User: The target is the trimeric autotransporter adhesin YadA-like head domain-containing protein from Halosimplex carlsbadense.

Target sequence: MGDKAVGGGNRSTAVGAETSADGASSTAVGDGSTASQDDATAVGPEATATATGSVALGNVTASESDTTVVRGGVSGTDDGMVPLGSLENGEWAIGFDSNGDLVARAKDSDGNTGENTLVTT

Starting minibinder: SLIDRVFEKLMGWPEKPLGGKPMKLTPEQRAEQERLMREAIRLALEVKEKKGGKASPELREQARAAQRKLHEFNRAVRRAQ

This is the structural model for those sequences.
């Protein structure tokens, strides 16, 4: 694994200088990244995932449970929904994830995207 | 209702997870926004109910169009502010 990585949680993974994967089943990859709660995923330099089940991809902070934040934008197509890449900053759209759950996807004022589950199957 | 629950979740999002700014709406604008939001939610739930590829292309397009109407409304309000 990487230099000075700390995998403090059970079944955690930490790769990179100054990384911390403190939550159970958490993943922190990238210099300075932190995944501090159970099932959190932080990938990218300075990526920070501080809530259960949160995901931070790139230099962003994901601080709400079961919420994914992505630096930049996410391109993709879903059946019958507005493409995330067509949103202006500050907008959101309803879509479906790979499990078929109804989700909200949003683009913040910097163009970073996030996703929150609205209805599970 | 399920529509009401989804609507309530969306009223505070995306501001909460991503720090977006709330829009300032007149009562008339809020009523129209809520109508457009509920229609978009209703159609999305119909598409979800047909998971497994049974949602027709027409139903999927109706769901997209409903969201597009909401986005056009919101964009028009933001430009006026």
């Amino acid at each position: 694994m990487g230099d000075k990585a700390v995998g403090g949680g059970n079944r955690s993974t930490a790769v990179g200088a100054e990384t911390s994967a403190d939550g159970a089943s958490s993943t922190a990859v990238g210099d300075g990244s932190t995944a501090s709660q159970d099932d959190a995923t932080a990938v990218g330099p300075e990526a920070t995932a501080t809530a259960t089940g949160s995901v931070a991809l790139g230099n962003v902070t994901a601080s709400e449970s079961d919420t994914t934040v992505v630096r930049g934008g996410v391109s993709g197509t879903d059946d019958g929904m507005v493409p995330l890449g067509s949103l202006e900053n500050g907008e959101w759209a309803i879509g479906f994830d790979s499990n078929g759950d109804l989700v909200a996807r949003a683009k913040d004022s910097d163009g970073n995207t996030g996703e929150n589950t609205l209805v599970t199957t | 209702s399920l529509i009401d629950r989804v609507f309530e979740k969306l009223m505070g999002w995306p501001e909460k997870p991503l720090g977006g700014k709330p829009m300032k709406l007149t009562p008339e604008q809020r009523a129209e926004q809520e109508r457009l939001m509920r229609e978009a939610i209703r159609l999305a739930l119909e598409v979800k109910e047909k998971k497994g590829g049974k949602a027709s292309p027409e139903l999927r397009e109706q769901a997209r169009a409903a969201q597009r109407k909401l986005h056009e409304f919101n964009r028009a309000v933001r430009r006026a502010q």

Reply: Every structure and binding outcome here comes from computation, not experiment.

User: The first candidate is L18K+K51E. Binder L18 rests against the target's V69, A106, K107 and D108, while K51 has no lasting contact. Does this pair reduce affinity?

Reply: Yes, predicted affinity decreases, and no reliable pose emerges. A charge may suit L18's partly nonpolar site poorly, but either substitution could be responsible.

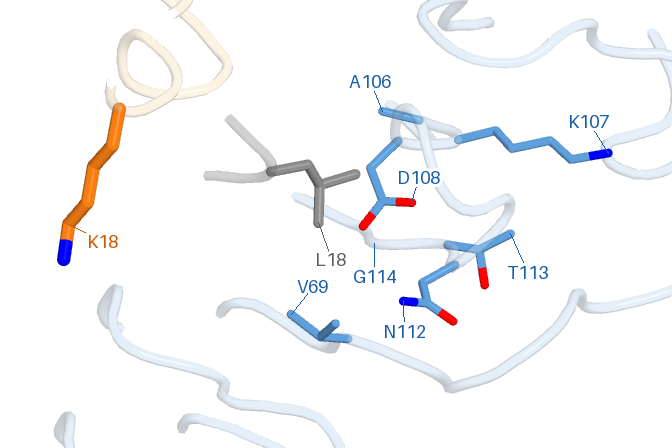
L18K on the earlier pose, near target V69 and A106 to D108, with the old side chain gray, the new one orange and target residues blue. Each close-up shows one of several predicted models, with close polar atoms joined by dashes; the text goes by what most predictions agree on, which may be fewer bonds.

User: Binder I41 only grazes the target's I94. Does I41N improve binding over the parent sequence?

Reply: No, predicted binding declines, with no dependable pose. So faint a contact hardly explains that; perhaps isoleucine supports the binder's own helical packing.

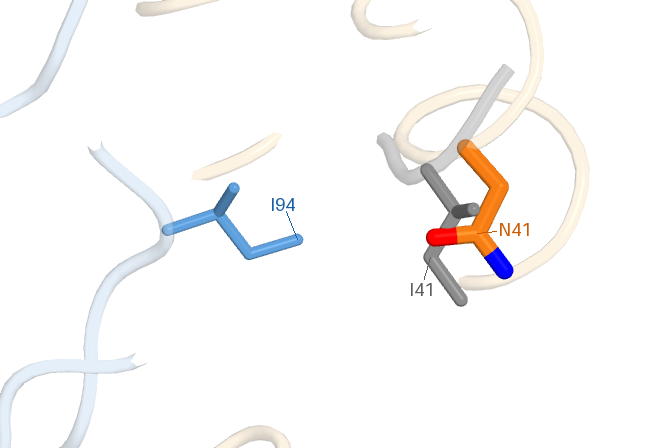
I41N on the earlier pose, beside target I94.

User: Binder P14 lies against the target's W92 and A106. How would P14I fare?

Reply: Likely far better, by prediction, so it enters the parent sequence. I14 touches only W92, while binder W13 gains a hydrogen bond to target T67, and binder V6 and K48 reach target V119 and T121. Isoleucine may both cover the tryptophan well and steady the first helix, restoring the backbone NH that proline lacks.

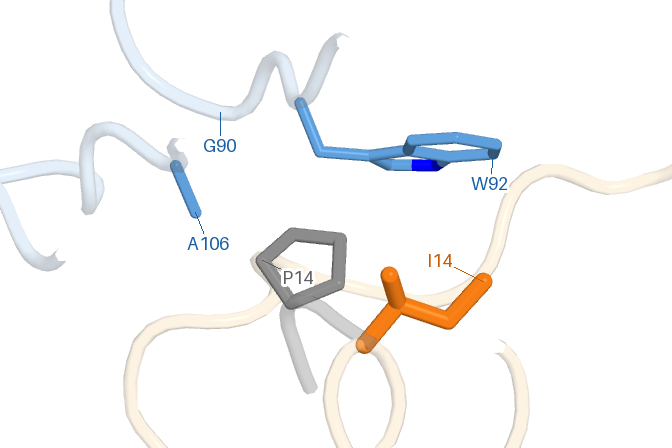
P14I with target G90, W92 and A106.

User: E34, in the binder's second helix, has no consistent target contact. How does E34A bind?

Reply: About as the parent sequence does, in the model. A34 stays clear of the target too, so the charge seems dispensable. The parent sequence stands.

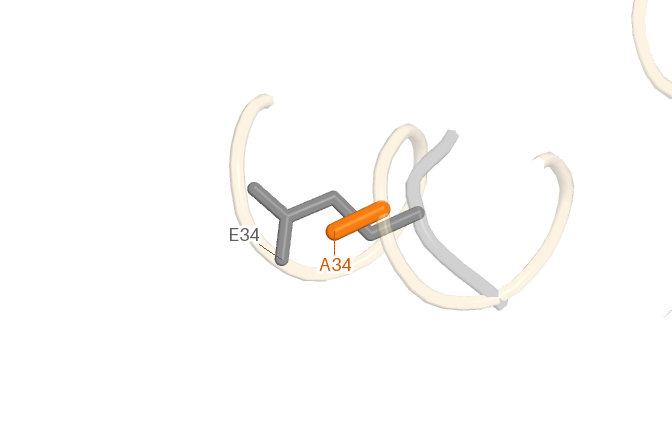
E34A, with no target residue close enough to draw.

User: Binder I14 sits on target W92, and L18 now meets target V69, D108, T113 and G114. Would I14T+L18K bind more weakly or more strongly?

Reply: Much more weakly, the prediction says, with no trustworthy pose. Both substitutions make hydrophobic contact residues polar. L18K has now featured in two weaker candidates, though never alone, so its share is uncertain.

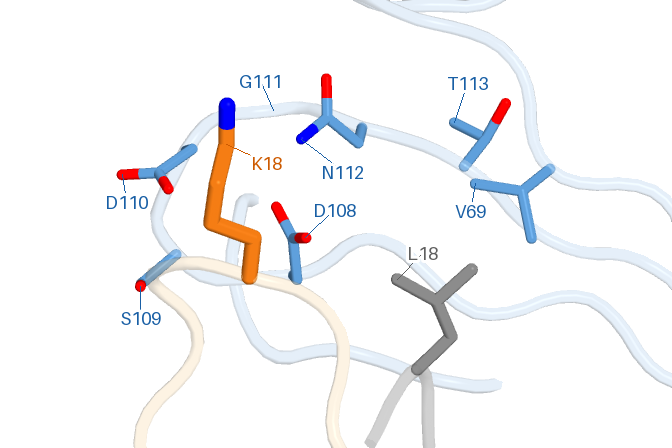
L18K on the earlier pose, near target V69 and D108 to T113.

User: Binder P17 just brushes target D108, and L18 has those same partners. Does P17F+L18F leave binding unchanged?

Reply: No, predicted binding goes up, and both substitutions are kept. F17 spreads over the target's A106, K107, D108, T113 and G114, while F18 turns to G90, W92 and A106. Flat rings plausibly suit a surface where glycine and alanine leave backbone exposed, though this candidate cannot divide the credit.

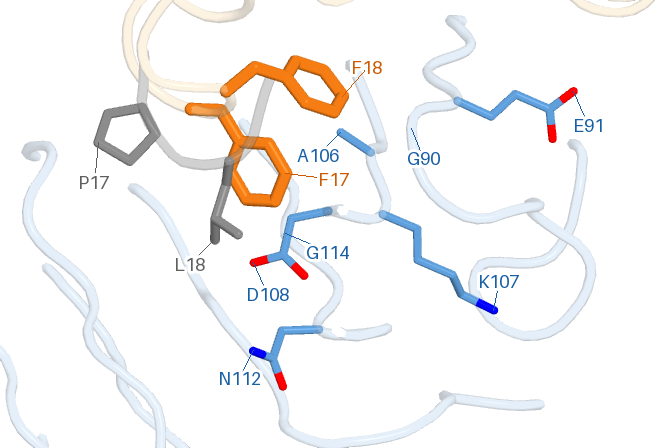
P17F+L18F, with the old binder laid onto the new pose, near target G90, E91, A106 to D108 and G114.

User: Binder I14 still touches target W92. Does reverting it with I14P reduce affinity?

Reply: Yes, computed affinity drops. Proline still reaches W92, but binder H71 loses its hold on target V82, E91 and A93. Position 14 may therefore influence how the whole binder sits. I14 stays.

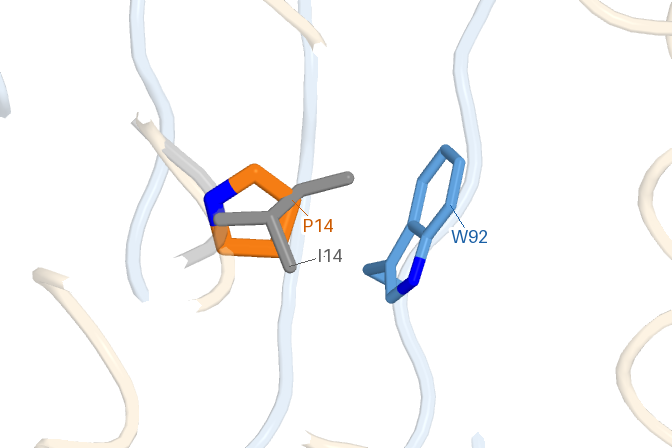
I14P beside target W92.

User: Binder F18 contacts target G90, W92 and A106, and L70 in the third helix contacts target W92 and I94. Does F18W+L70M improve binding?

Reply: No, modelled binding declines sharply. W18 trades A106 for E91, D108 and a hydrogen bond to K107's backbone, and M70 adds A93. However, binder H71 and R78 lose hydrogen bonds to target E91 and N89. The new side chains may displace the third helix, but neither can be singled out.

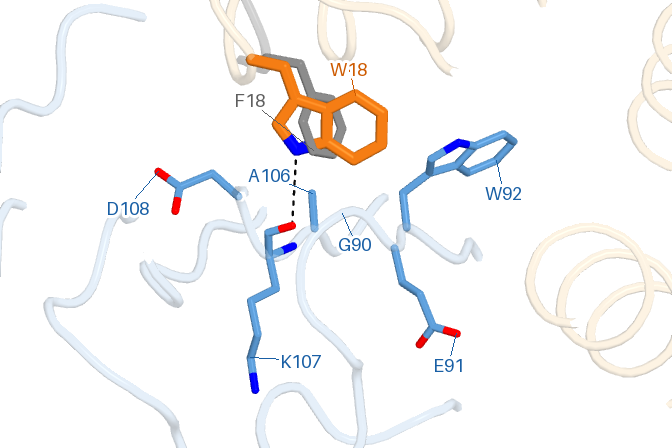
F18W near target G90 to W92 and A106 to D108.

User: Binder L10 nestles among the target's W92, I94 and L118. How would L10F fare?

Reply: Likely worse, as modelled. F10 keeps I94 and L118 and reaches L102, V103 and A104, but leaves W92. Binder K9 also loses its hydrogen bond to target T117's backbone. The ring may be too bulky, nudging the first helix aside.

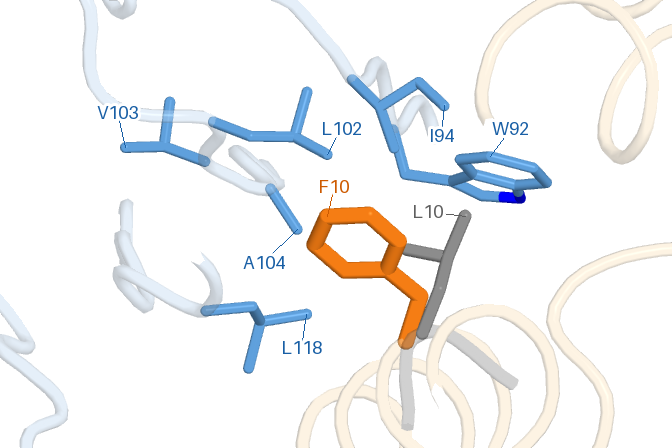
L10F among target W92, I94, L102 to A104 and L118.

User: Binder Q67 lies along target G95 and F96. How does Q67F compare?

Reply: It is predicted to bind about equally. F67 adds target I94 and L102, while binder A63 and H71 lose target F96 and A93, so gains and losses may cancel. Q67 remains.

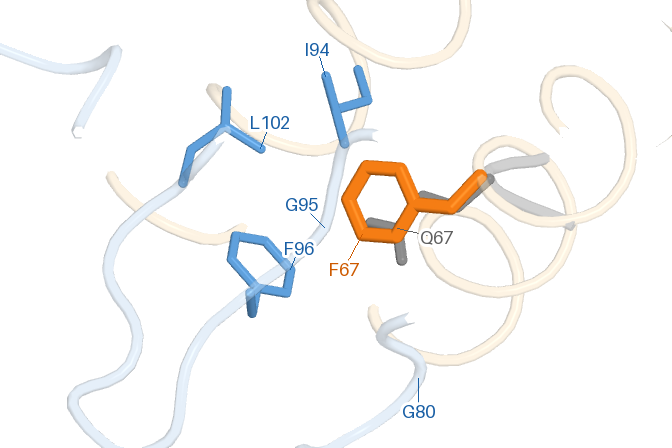
Q67F near target I94 to F96 and L102.

User: Would L70A, shortening the binder leucine on target W92 and I94, be weaker or stronger?

Reply: Probably neither; the predictions are roughly equal. A70 loses those contacts, but binder M11, P22 and Q33 now meet W92, perhaps compensating. The parent sequence keeps L70.

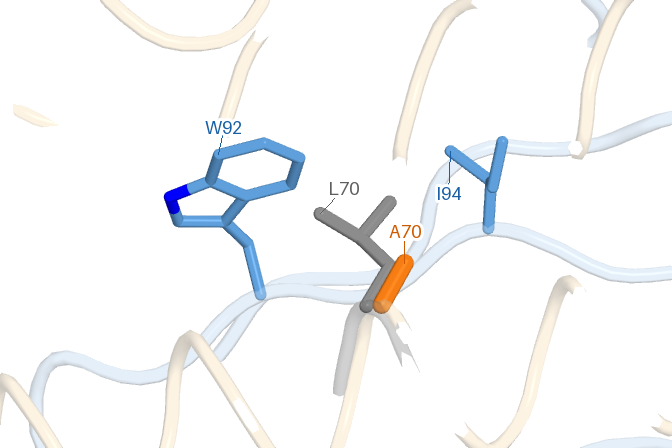
L70A with target W92 and I94.

User: Binder F18 covers target G90, W92 and A106. Does F18L leave binding unchanged?

Reply: Yes, essentially unchanged in the prediction. L18 touches target G90 and D108, and binder H71's hydrogen bond to target E91 disappears. Since leucine suffices here, F17 probably supplied most of the earlier pair's gain. F18 is retained.

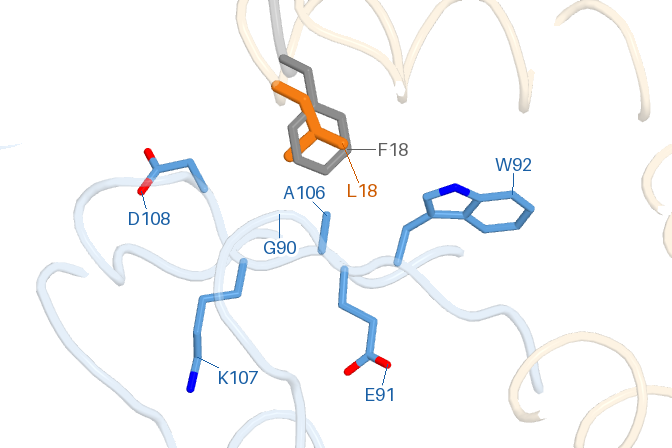
F18L near target G90 to W92 and A106 to D108.

User: Binder R78 and R79 form salt bridges with target E88, and R78 also touches G90 and hydrogen-bonds to N89's backbone. Does R78T+R79K reduce affinity?

Reply: No, predicted affinity seems steady. T78 merely skims target E88 to E91, and K79 scarcely reaches E88. These salt bridges may be worth little because water competes for them. Both arginines stay.

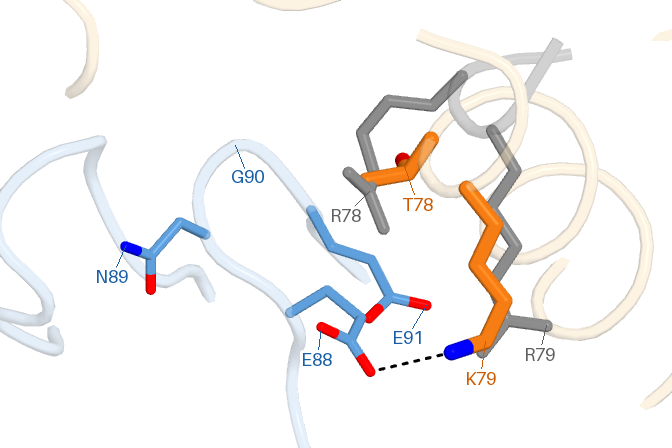
R78T+R79K beside target E88 to E91.

User: Binder K9 hydrogen-bonds to target T117's backbone and leans on L118. Does K9R improve binding?

Reply: No, computed binding is on a par, and K9 remains. Arginine makes the same contacts, so either long, basic side chain seems adequate.

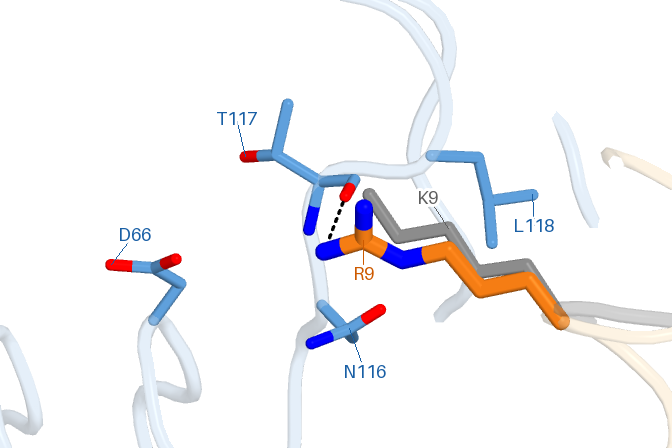
K9R near target N116, T117 and L118.

User: How would the binder fare with I14N, at the position resting on target W92?

Reply: Likely worse, according to the model. N14 still touches W92, while binder R78 loses its hydrogen bond to target N89. Like proline, asparagine is less hydrophobic than isoleucine and a poorer helix former, and either trait could matter.

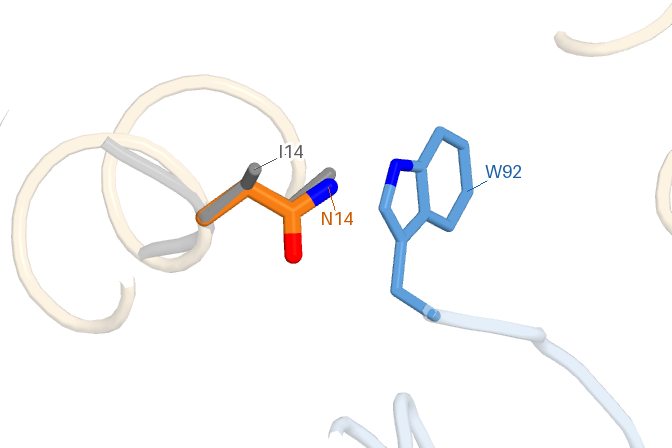
I14N against target W92.

User: Binder K48, in the second helix, forms a salt bridge with target D101, touches V119 and T121, and hydrogen-bonds to T121. How does K48I bind?

Reply: More tightly, by prediction, and it joins the parent sequence. I48 gives up the polar bonds, keeps V119 and T121, and adds target F96. Burying this largely nonpolar patch apparently outweighs the salt bridge.

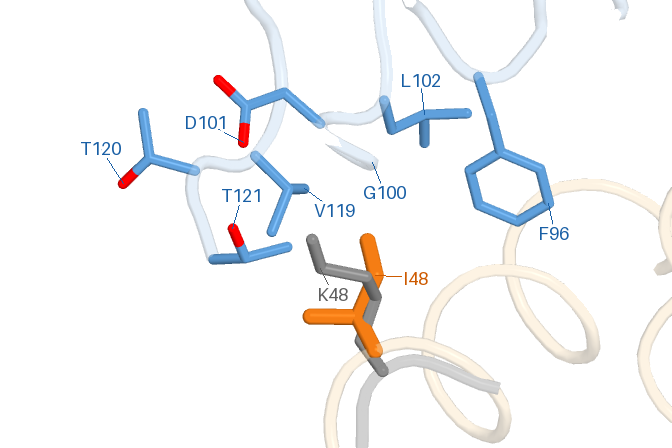
K48I among target F96, D101, V119 and T121.

User: Would L10Q, replacing the binder leucine among target W92, I94 and L118, be weaker or stronger?

Reply: Weaker, the model suggests. Q10 has the same neighbors, but burying an amide among them probably costs hydration without repaying it. Together with L10F, this points to a site wanting both leucine's shape and its hydrophobicity.

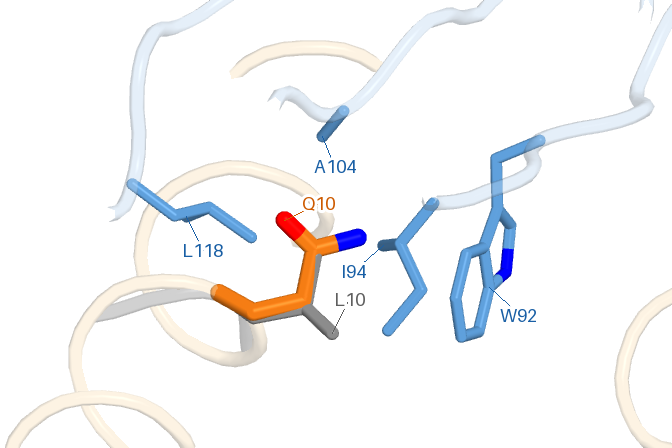
L10Q among target W92, I94, A104 and L118.

User: Binder H71 touches target V82 and A93 and hydrogen-bonds to E91. Does H71Q leave binding unchanged?

Reply: Yes, predicted binding is about the same. Q71 preserves those contacts and the hydrogen bond, suggesting that an amide can do the ring's job. H71 stays.

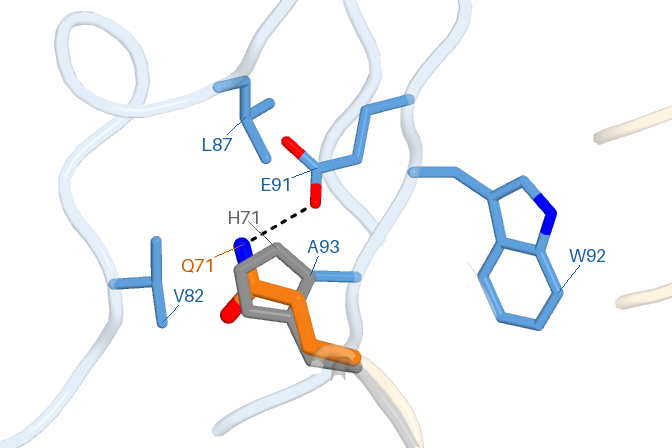
H71Q near target V82, E91 and A93.

User: Which design comes out best overall?

Reply: The one carrying P14I+P17F+L18F+K48I. It is predicted to bind far better than the starting design, with a confidently modelled interface.

Final sequence: SLIDRVFEKLMGWIEKFFGGKPMKLTPEQRAEQERLMREAIRLALEVIEKKGGKASPELREQARAAQRKLHEFNRAVRRAQ

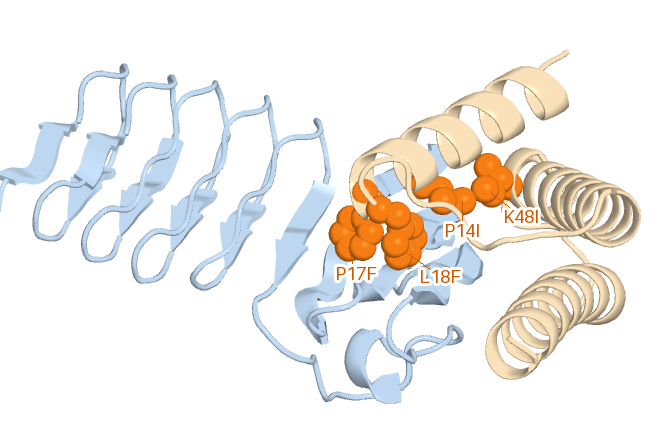
The final complex, with the target pale blue, the binder pale orange and the side chains that differ from the start as orange spheres.

User: What does this target want from a binder?

Reply: The predictions favor well-fitted hydrophobic cover over its strands. That means leucine at binder position 10 among target W92, I94 and L118, isoleucine at 14 on W92, and isoleucine at 48 against F96 and V119. Phenylalanine suits 17, over target A106 to D108, T113 and G114, with phenylalanine or leucine at 18. Binder W13 also lies broadly across the strands, though no candidate tests it.

Elsewhere the models allow more freedom: lysine or arginine at 9, histidine or glutamine at 71, and the substitutions tried at 34 and 67, alanine at 70 and the pair at 78 and 79 all make little difference.

They disfavor glutamine or phenylalanine at 10, proline or asparagine at 14, and asparagine at 41. Lysine and tryptophan at 18 are suspect, although each appears only alongside another substitution. Extra contacts alone do not reliably improve predicted binding, especially when others are lost in exchange.